Mutating a nanobody against a Neisseria biotin/lipoyl-containing protein

The site on this Neisseria biotin/lipoyl-containing protein posed a problem of mixed chemistry. Acidic side chains lay close to an arginine, small hydrophobic residues and an accessible stretch of strand backbone, so a binder had to accommodate both charges, cover nonpolar surface and satisfy the polar groups it buried. The binder was a 118-residue nanobody, numbered here sequentially along the chain.

Target sequence (possibly one domain of the protein): MSNIKPVIIPKWGLTMEEGTISEWLVDVGTPVSVGMEILNIETDKLTNAVEAADAGVLRRILHGGGETLPVKTLIGILADADTSEAEIDAFIASWVPPSADEVDE

Starting nanobody: QVQLVEYGGGSVQAGGYLRLSCVASGSISSIYAMGWYRQAPGKERELVASIYIDGSTYYADSVKGRFTISRDNAKNTVYLQMNSLKPEDTAVYYCAAYDKYGPRHNYWGQGTQVTVSS

Predicted starting complex, target first:
Amino acid sequence: MSNIKPVIIPKWGLTMEEGTISEWLVDVGTPVSVGMEILNIETDKLTNAVEAADAGVLRRILHGGGETLPVKTLIGILADADTSEAEIDAFIASWVPPSADEVDE
Amino acid sequence: QVQLVEYGGGSVQAGGYLRLSCVASGSISSIYAMGWYRQAPGKERELVASIYIDGSTYYADSVKGRFTISRDNAKNTVYLQMNSLKPEDTAVYYCAAYDKYGPRHNYWGQGTQVTVSS
């Protein structure tokens, strides 16, 4: 199994149910390190950057600026530069979101 | 933008063969795969075959061993060789292209009719 990692809409608080992608700060092809700011999310209470939880190359942008999506929605893919496109597609097809109950603060 | 145009559809008797082609043009740099879908009357569109930029392929179980997908990179063209055709293969065949941007975003051709009579 290749080192494929999801990028998701985070849940920043107990009442947060969705977030709006304001903009991606990196593009497909950008190497990403842990802690790097990769996109801005806007909610009714705040706008804040999402920091990468995993390292890898940004291989997909599944949703772009202006889209409002439920927490835990898959919005992008990080993977090694040499991971095949077909492996990435298989990962996306089988991906199951984590519980929306979990808050990451 | 990406434009896809299909060629090669038609009518054949069962056991016959056809070769479809799909020509891609436009802003194709983010396209990482192309493929064929089909839709029979009253049914949902289904993936038939796809080919990735690294040359790897996928086939639906119903067409394995009978259909072959291939690509000519110089012409931005994808082919579907359809052998041993059955009446069940009757459908409109659509070319699709897969993009690194968007949620499984596909560009679509207008479709070409394939009719297989018994």

All structures and binding effects described here were computed estimates, and experiments would be needed to confirm them.

In the starting model, nanobody Y32 in CDR1 and Y52 in CDR2 faced the target helix bearing E85, A86 and D89. In CDR3, K100 and G102 made backbone hydrogen bonds with target strand residue I61, while Y101 lay between them in sequence and reached the target loop containing D27 and V28. K100 also formed a salt bridge with target E85. Each variant was made from the best design so far, the incumbent, and compared with it. Mutations always refer to the nanobody.

Variant 1. R104E came out far behind in the prediction. This CDR3 arginine had only grazed target D89 and A93, yet with glutamate in its place the complex could not be modelled with confidence. Reversing the charge near an acidic surface may have introduced repulsion, although the sparse original contacts did little to explain so large an effect. The starting design remained the incumbent.

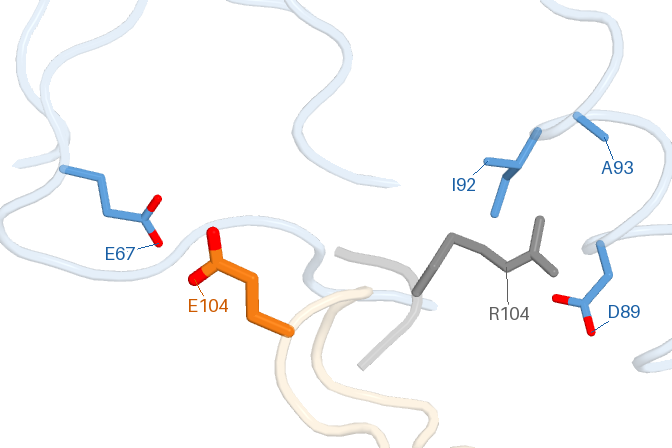
R104E laid onto the earlier pose near target E67, D89, I92 and A93, with the old side chain in gray, the new one in orange and target residues in blue. These views use one predicted model apiece and draw its polar contacts as dashes; the text follows the consensus of the predictions, so the two can differ.

Variant 2. R104Y was predicted to be deleterious. The arginine's light contact with target D89 and A93 gave way to an equally marginal one between the tyrosine and target L62. A bulky neutral residue thus still allowed a modelled complex, but the ring found little to cover, and any attraction between a positive charge and the nearby acids would have been lost. R104 was kept.

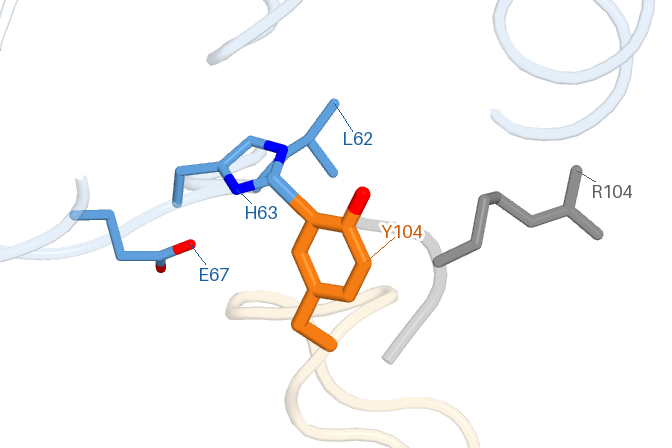
R104Y near target L62, H63 and E67, with the old binder laid onto the new pose.

Variant 3. Y101F was predicted to be strongly deleterious. In CDR3, Y101 had hydrogen bonded to target D27 and rested against V28 and I61, whereas the phenylalanine variant had no reliable placement on the target. Since the two residues differ only by a hydroxyl, the result suggested that this polar tip mattered, perhaps as a donor to the D27 carboxylate. The mutation was discarded.

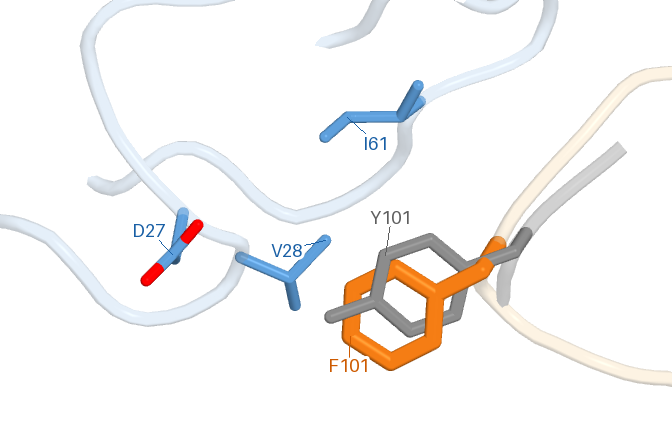
Y101F with target D27, V28 and I61.

Variant 4. With Y32V, the nanobody came out far behind in the prediction. The CDR1 tyrosine had lain against target R60, E85 and D89, hydrogen bonding to R60 and D89 and so linking the strand to the helix. No dependable binding mode emerged with valine, which is short and has no side-chain group capable of hydrogen bonding. Y32 stayed.

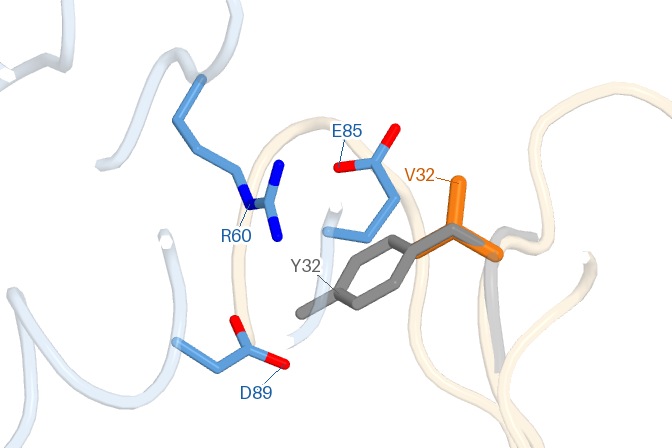
Y32V laid onto the earlier pose beside target R60, E85 and D89.

Variant 5. Y52V was predicted to be highly deleterious and was dropped. In CDR2, Y52 had covered target E85, A86 and D89 and hydrogen bonded to D89. After the mutation, the position of the nanobody was uncertain. A tyrosine can spread its ring over alanine and the aliphatic parts of acidic side chains while offering a hydroxyl to a carboxylate, and valine probably could do neither job adequately.

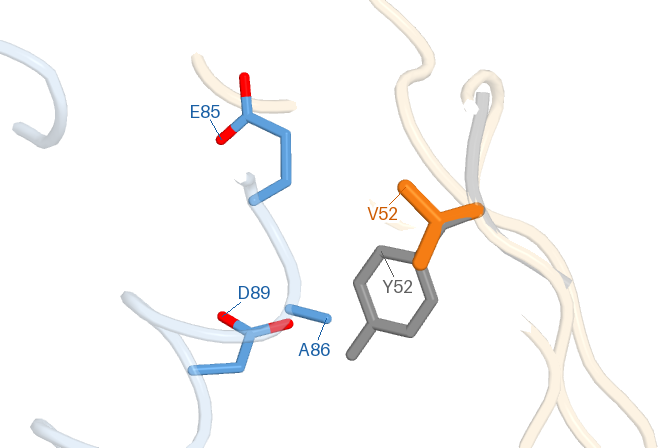
Y52V laid onto the earlier pose next to target E85, A86 and D89.

Variant 6. Y101N came out behind in the prediction by a wide margin. The tyrosine's contacts with target D27, V28 and I61 gave way to a model too uncertain to interpret. Asparagine can donate hydrogen bonds, but it has much less reach and little nonpolar surface to offer V28 and I61. Together with the phenylalanine result, this suggested that neither a ring nor a polar group sufficed alone, and Y101 was retained.

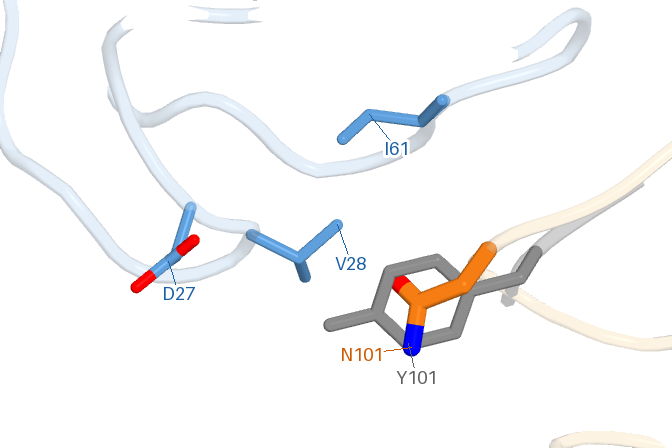
Y101N alongside target D27, V28 and I61.

Variant 7. For Y52M, the predicted effect was strongly deleterious. Methionine is longer and more flexible than valine, yet it too yielded no credible complex in place of the tyrosine's contacts with target E85, A86 and D89. Both replacements lacked a flat ring and a donor for D89, so either feature could have been the missing one. The incumbent was unchanged.

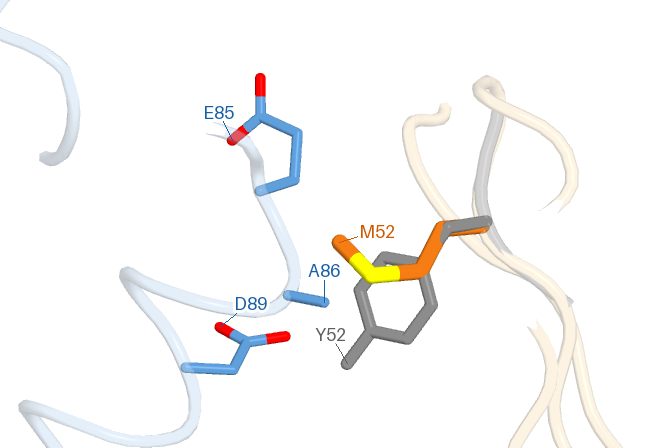
Y52M laid onto the earlier pose, with target E85, A86 and D89.

Variant 8. Y32L came out well behind in the prediction and was set aside. Leucine offered more hydrophobic bulk than valine, but the nanobody again could not be docked convincingly. The target residues around Y32 were R60, E85 and D89, all charged, and covering them with a purely aliphatic side chain would probably have left the tyrosine's hydrogen-bond partners unsatisfied.

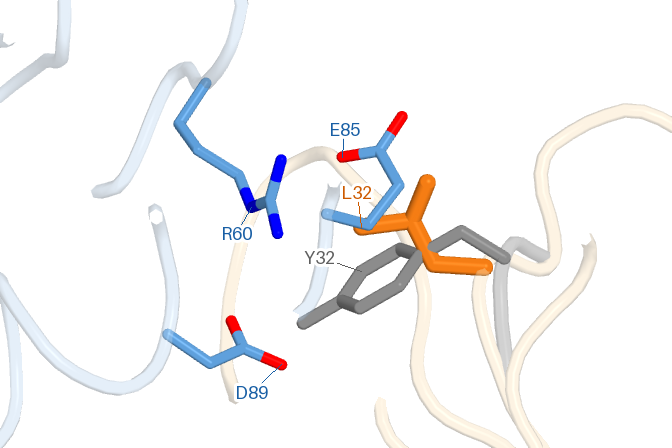
Y32L laid onto the earlier pose near target R60, E85 and D89.

Variant 9. The mutation Y32S was predicted to be severely deleterious. Serine preserved a hydroxyl, but no trustworthy model showed it taking over the bonds to target R60 and D89. Its hydroxyl sits close to the backbone, whereas tyrosine holds one at the far end of a rigid ring. The likely requirement was therefore a polar group at the proper distance, with enough bulk behind it to fill the gap. Tyrosine was kept.

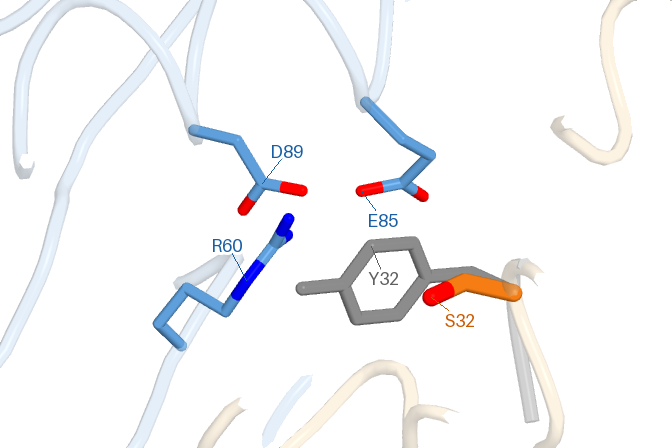
Y32S laid onto the earlier pose, facing target R60, E85 and D89.

Variant 10. Y101R came out far behind in the prediction. Arginine could in principle have paired with target D27, the tyrosine's hydrogen-bond partner, but the variant did not settle into a well-supported orientation. A flexible, charged chain was presumably a poor substitute for a ring lying against target V28 and I61. The mutation was not carried forward.

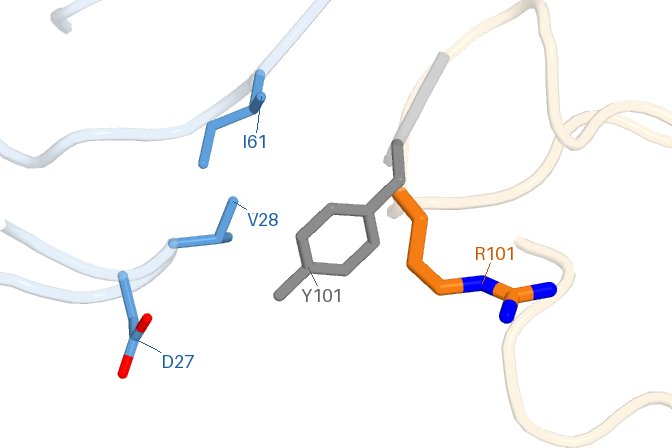
Y101R with target D27, V28 and I61.

Variant 11. Y98T was predicted to be deleterious. In CDR3, Y98 had only brushed target D89, and the threonine made similarly slight contact with target R60. The larger changes lay elsewhere: nanobody D54 gained contact with target E85 and a hydrogen bond to its backbone, and nanobody S56 bonded to the backbone of target A86, while the salt bridge from nanobody K100 to E85 disappeared. The smaller residue seemed to have shifted the fit without the new bonds compensating, and the starting design stayed in place.

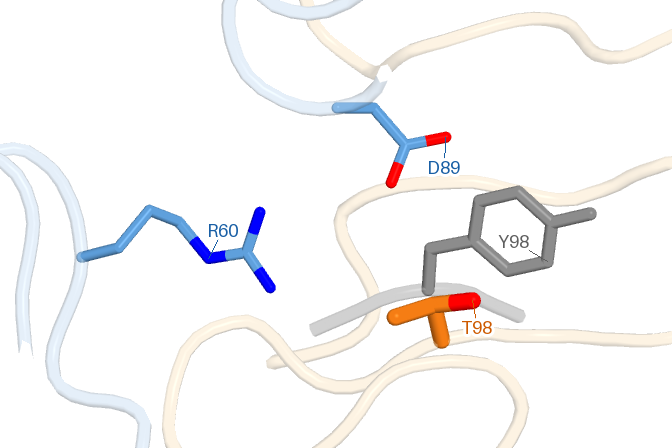
Y98T near target R60 and D89.

Variant 12. R104S was predicted to be strongly deleterious and was rejected. Where arginine had lightly touched target D89 and A93, serine left the whole binding mode in doubt. Because serine is neutral, the added negative charge of R104E could not be the only way to harm this position. All three replacements had removed a positive charge, and the milder penalty for tyrosine hinted that size also helped, though the contacts did not establish either explanation.

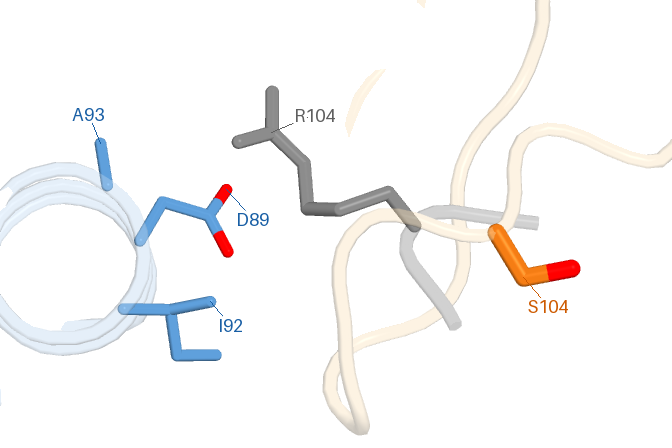
R104S laid onto the earlier pose beside target D89, I92 and A93.

Variant 13. In the prediction, Y101Q came out a long way behind. Glutamine carries its amide farther out than asparagine does, but it gave no reliable complex to replace the tyrosine's contacts with target D27, V28 and I61. Every substitution here had given up either the aromatic ring or its hydroxyl, which pointed to a need for the two together. Y101 remained.

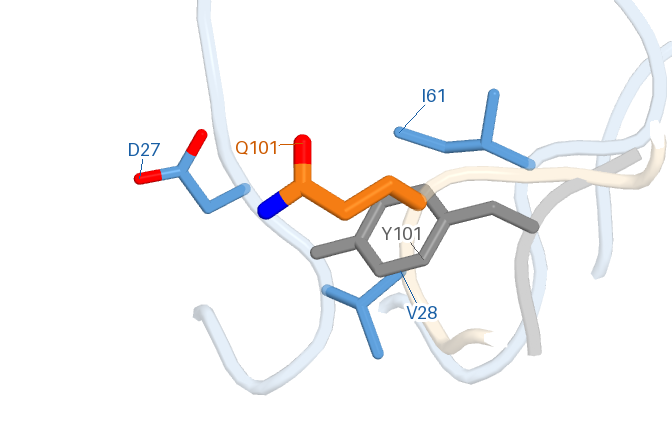
Y101Q next to target D27, V28 and I61.

Variant 14. P103Y was predicted to be highly deleterious. The CDR3 proline had made only glancing contact with target L62 and H63, and the tyrosine variant could not be positioned with any assurance. Those contacts did not account for the size of the loss. Proline may have held the neighbouring G102 in shape for its backbone bond to target I61, or tyrosine may simply have been too large. P103 was preserved.

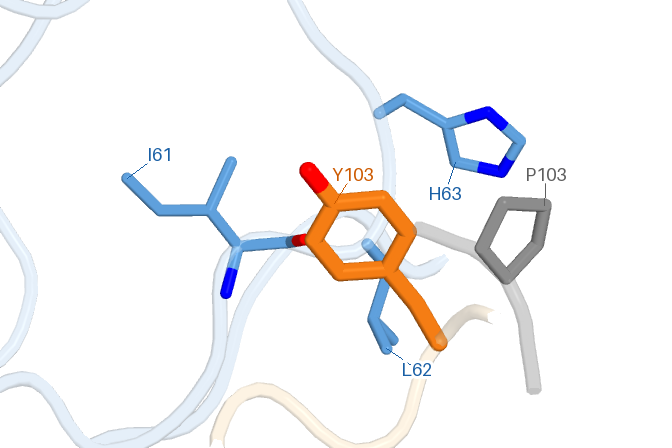
P103Y laid onto the earlier pose near target I61, L62 and H63.

Variant 15. Y32G came out far behind in the prediction. Removing the side chain took away the ring and hydroxyl that had engaged target R60, E85 and D89, and no convincing interface was found. Glycine might also have loosened CDR1, but the similar results for valine, leucine and serine made loss of the tyrosine itself the simpler explanation. The starting design was still the incumbent.

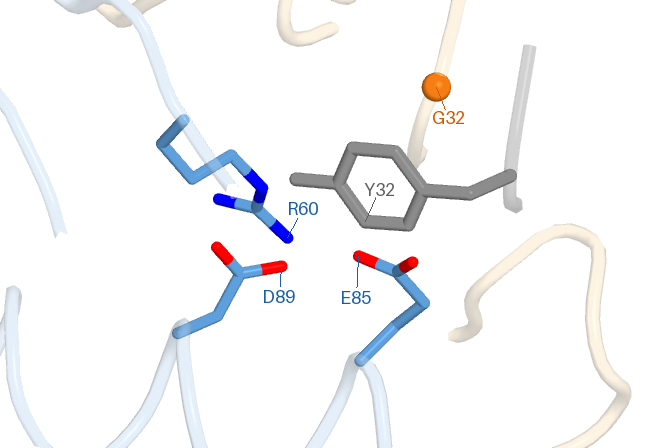
Y32G with target R60, E85 and D89.

Variant 16. Y98L came out ahead in the prediction. Like the tyrosine before it, the leucine only skimmed target D89, so its own contacts did not explain the gain. Elsewhere, nanobody Y58 came to rest against target A90, and nanobody R104 formed a salt bridge with target E67. Leucine may have supported a better seating of CDR3 than either the larger tyrosine or the smaller, polar threonine. This variant became the incumbent.

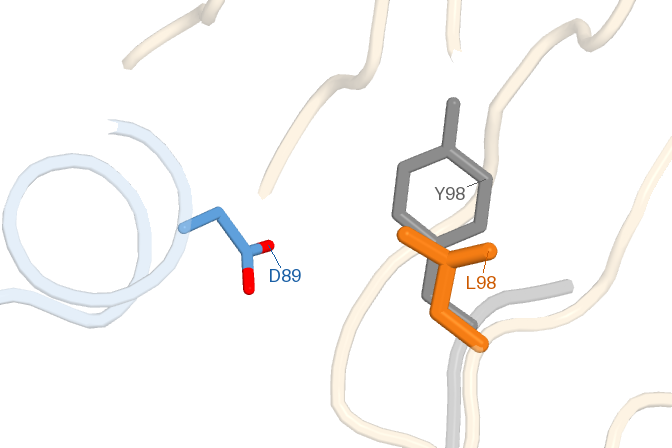
Y98L beside target D89.

Variant 17. K100R, added to Y98L, was predicted to be beneficial. In the incumbent's model, this CDR3 lysine touched target V28 and made a backbone hydrogen bond with I61, but lacked the salt bridge to target E85 seen at the start. Arginine kept the V28 and I61 contacts and paired with E85, plausibly helped by its longer reach and broad guanidinium group. It also brought positive charge close to target R60, while the hydrogen bond from nanobody Y32 to R60 and the contact between nanobody Y58 and target A90 were lost. The salt bridge apparently outweighed these costs, and Y98L/K100R became the incumbent.

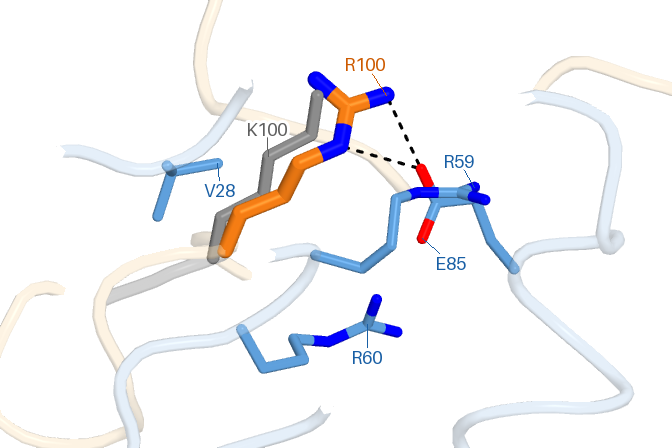
K100R among target V28, R59, R60 and E85.

Variant 18. R100P, made on Y98L/K100R, was predicted to be strongly deleterious. The arginine had touched target V28, paired with E85 and bonded through its backbone to I61, whereas the proline variant had no dependable placement. Proline removes the positive charge, lacks a backbone NH and restricts loop geometry, so it could have disrupted both the salt bridge and the pairing with the strand. R100 was retained.

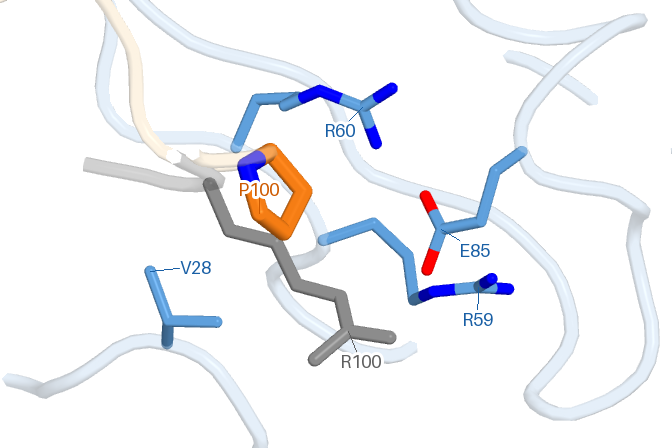
R100P laid onto the earlier pose near target V28, R59, R60 and E85.

The best design overall was Y98L/K100R, which came out far ahead of the starting nanobody in the prediction and had a confidently modelled interface.

Final nanobody: QVQLVEYGGGSVQAGGYLRLSCVASGSISSIYAMGWYRQAPGKERELVASIYIDGSTYYADSVKGRFTISRDNAKNTVYLQMNSLKPEDTAVYYCAALDRYGPRHNYWGQGTQVTVSS

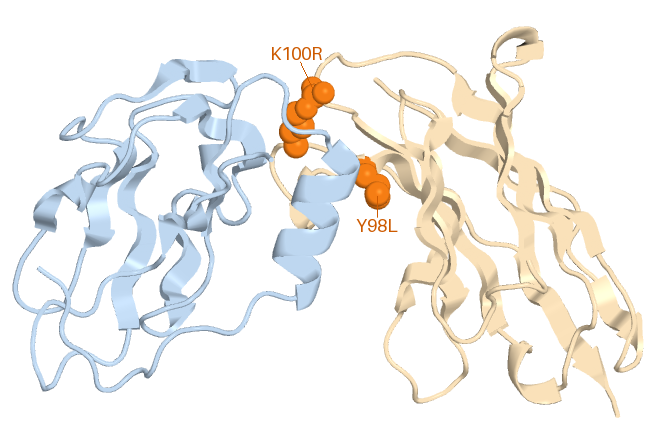
The whole final complex, with the target in pale blue, the binder in pale orange and the side chains changed by Y98L/K100R as orange spheres.

Against this target, the predictions favored tyrosines at nanobody positions 32, 52 and 101. In the final model, Y32 lay against target R60, E85 and D89, Y52 covered E85, A86 and D89, and both hydrogen bonded to D89. Y101 covered target V28 and I61. Its hydrogen bond to D27 was absent from that model, so the reason phenylalanine had fared poorly remained uncertain.

In CDR3, the predictions favored backbone pairing of R100 and G102 with target I61, proline at position 103, and arginines at 100 and 104 to reach target E85 and E67, respectively. Leucine was preferred at 98, probably for an indirect effect on the fit. The changes they disfavored were replacement of the three interface tyrosines, proline at 100, threonine at 98, tyrosine at 103, and a neutral or acidic residue at 104. Positions 98, 103 and 104 had all made little contact at the start, so a light touch on the target was a poor guide to how much a residue mattered to predicted binding.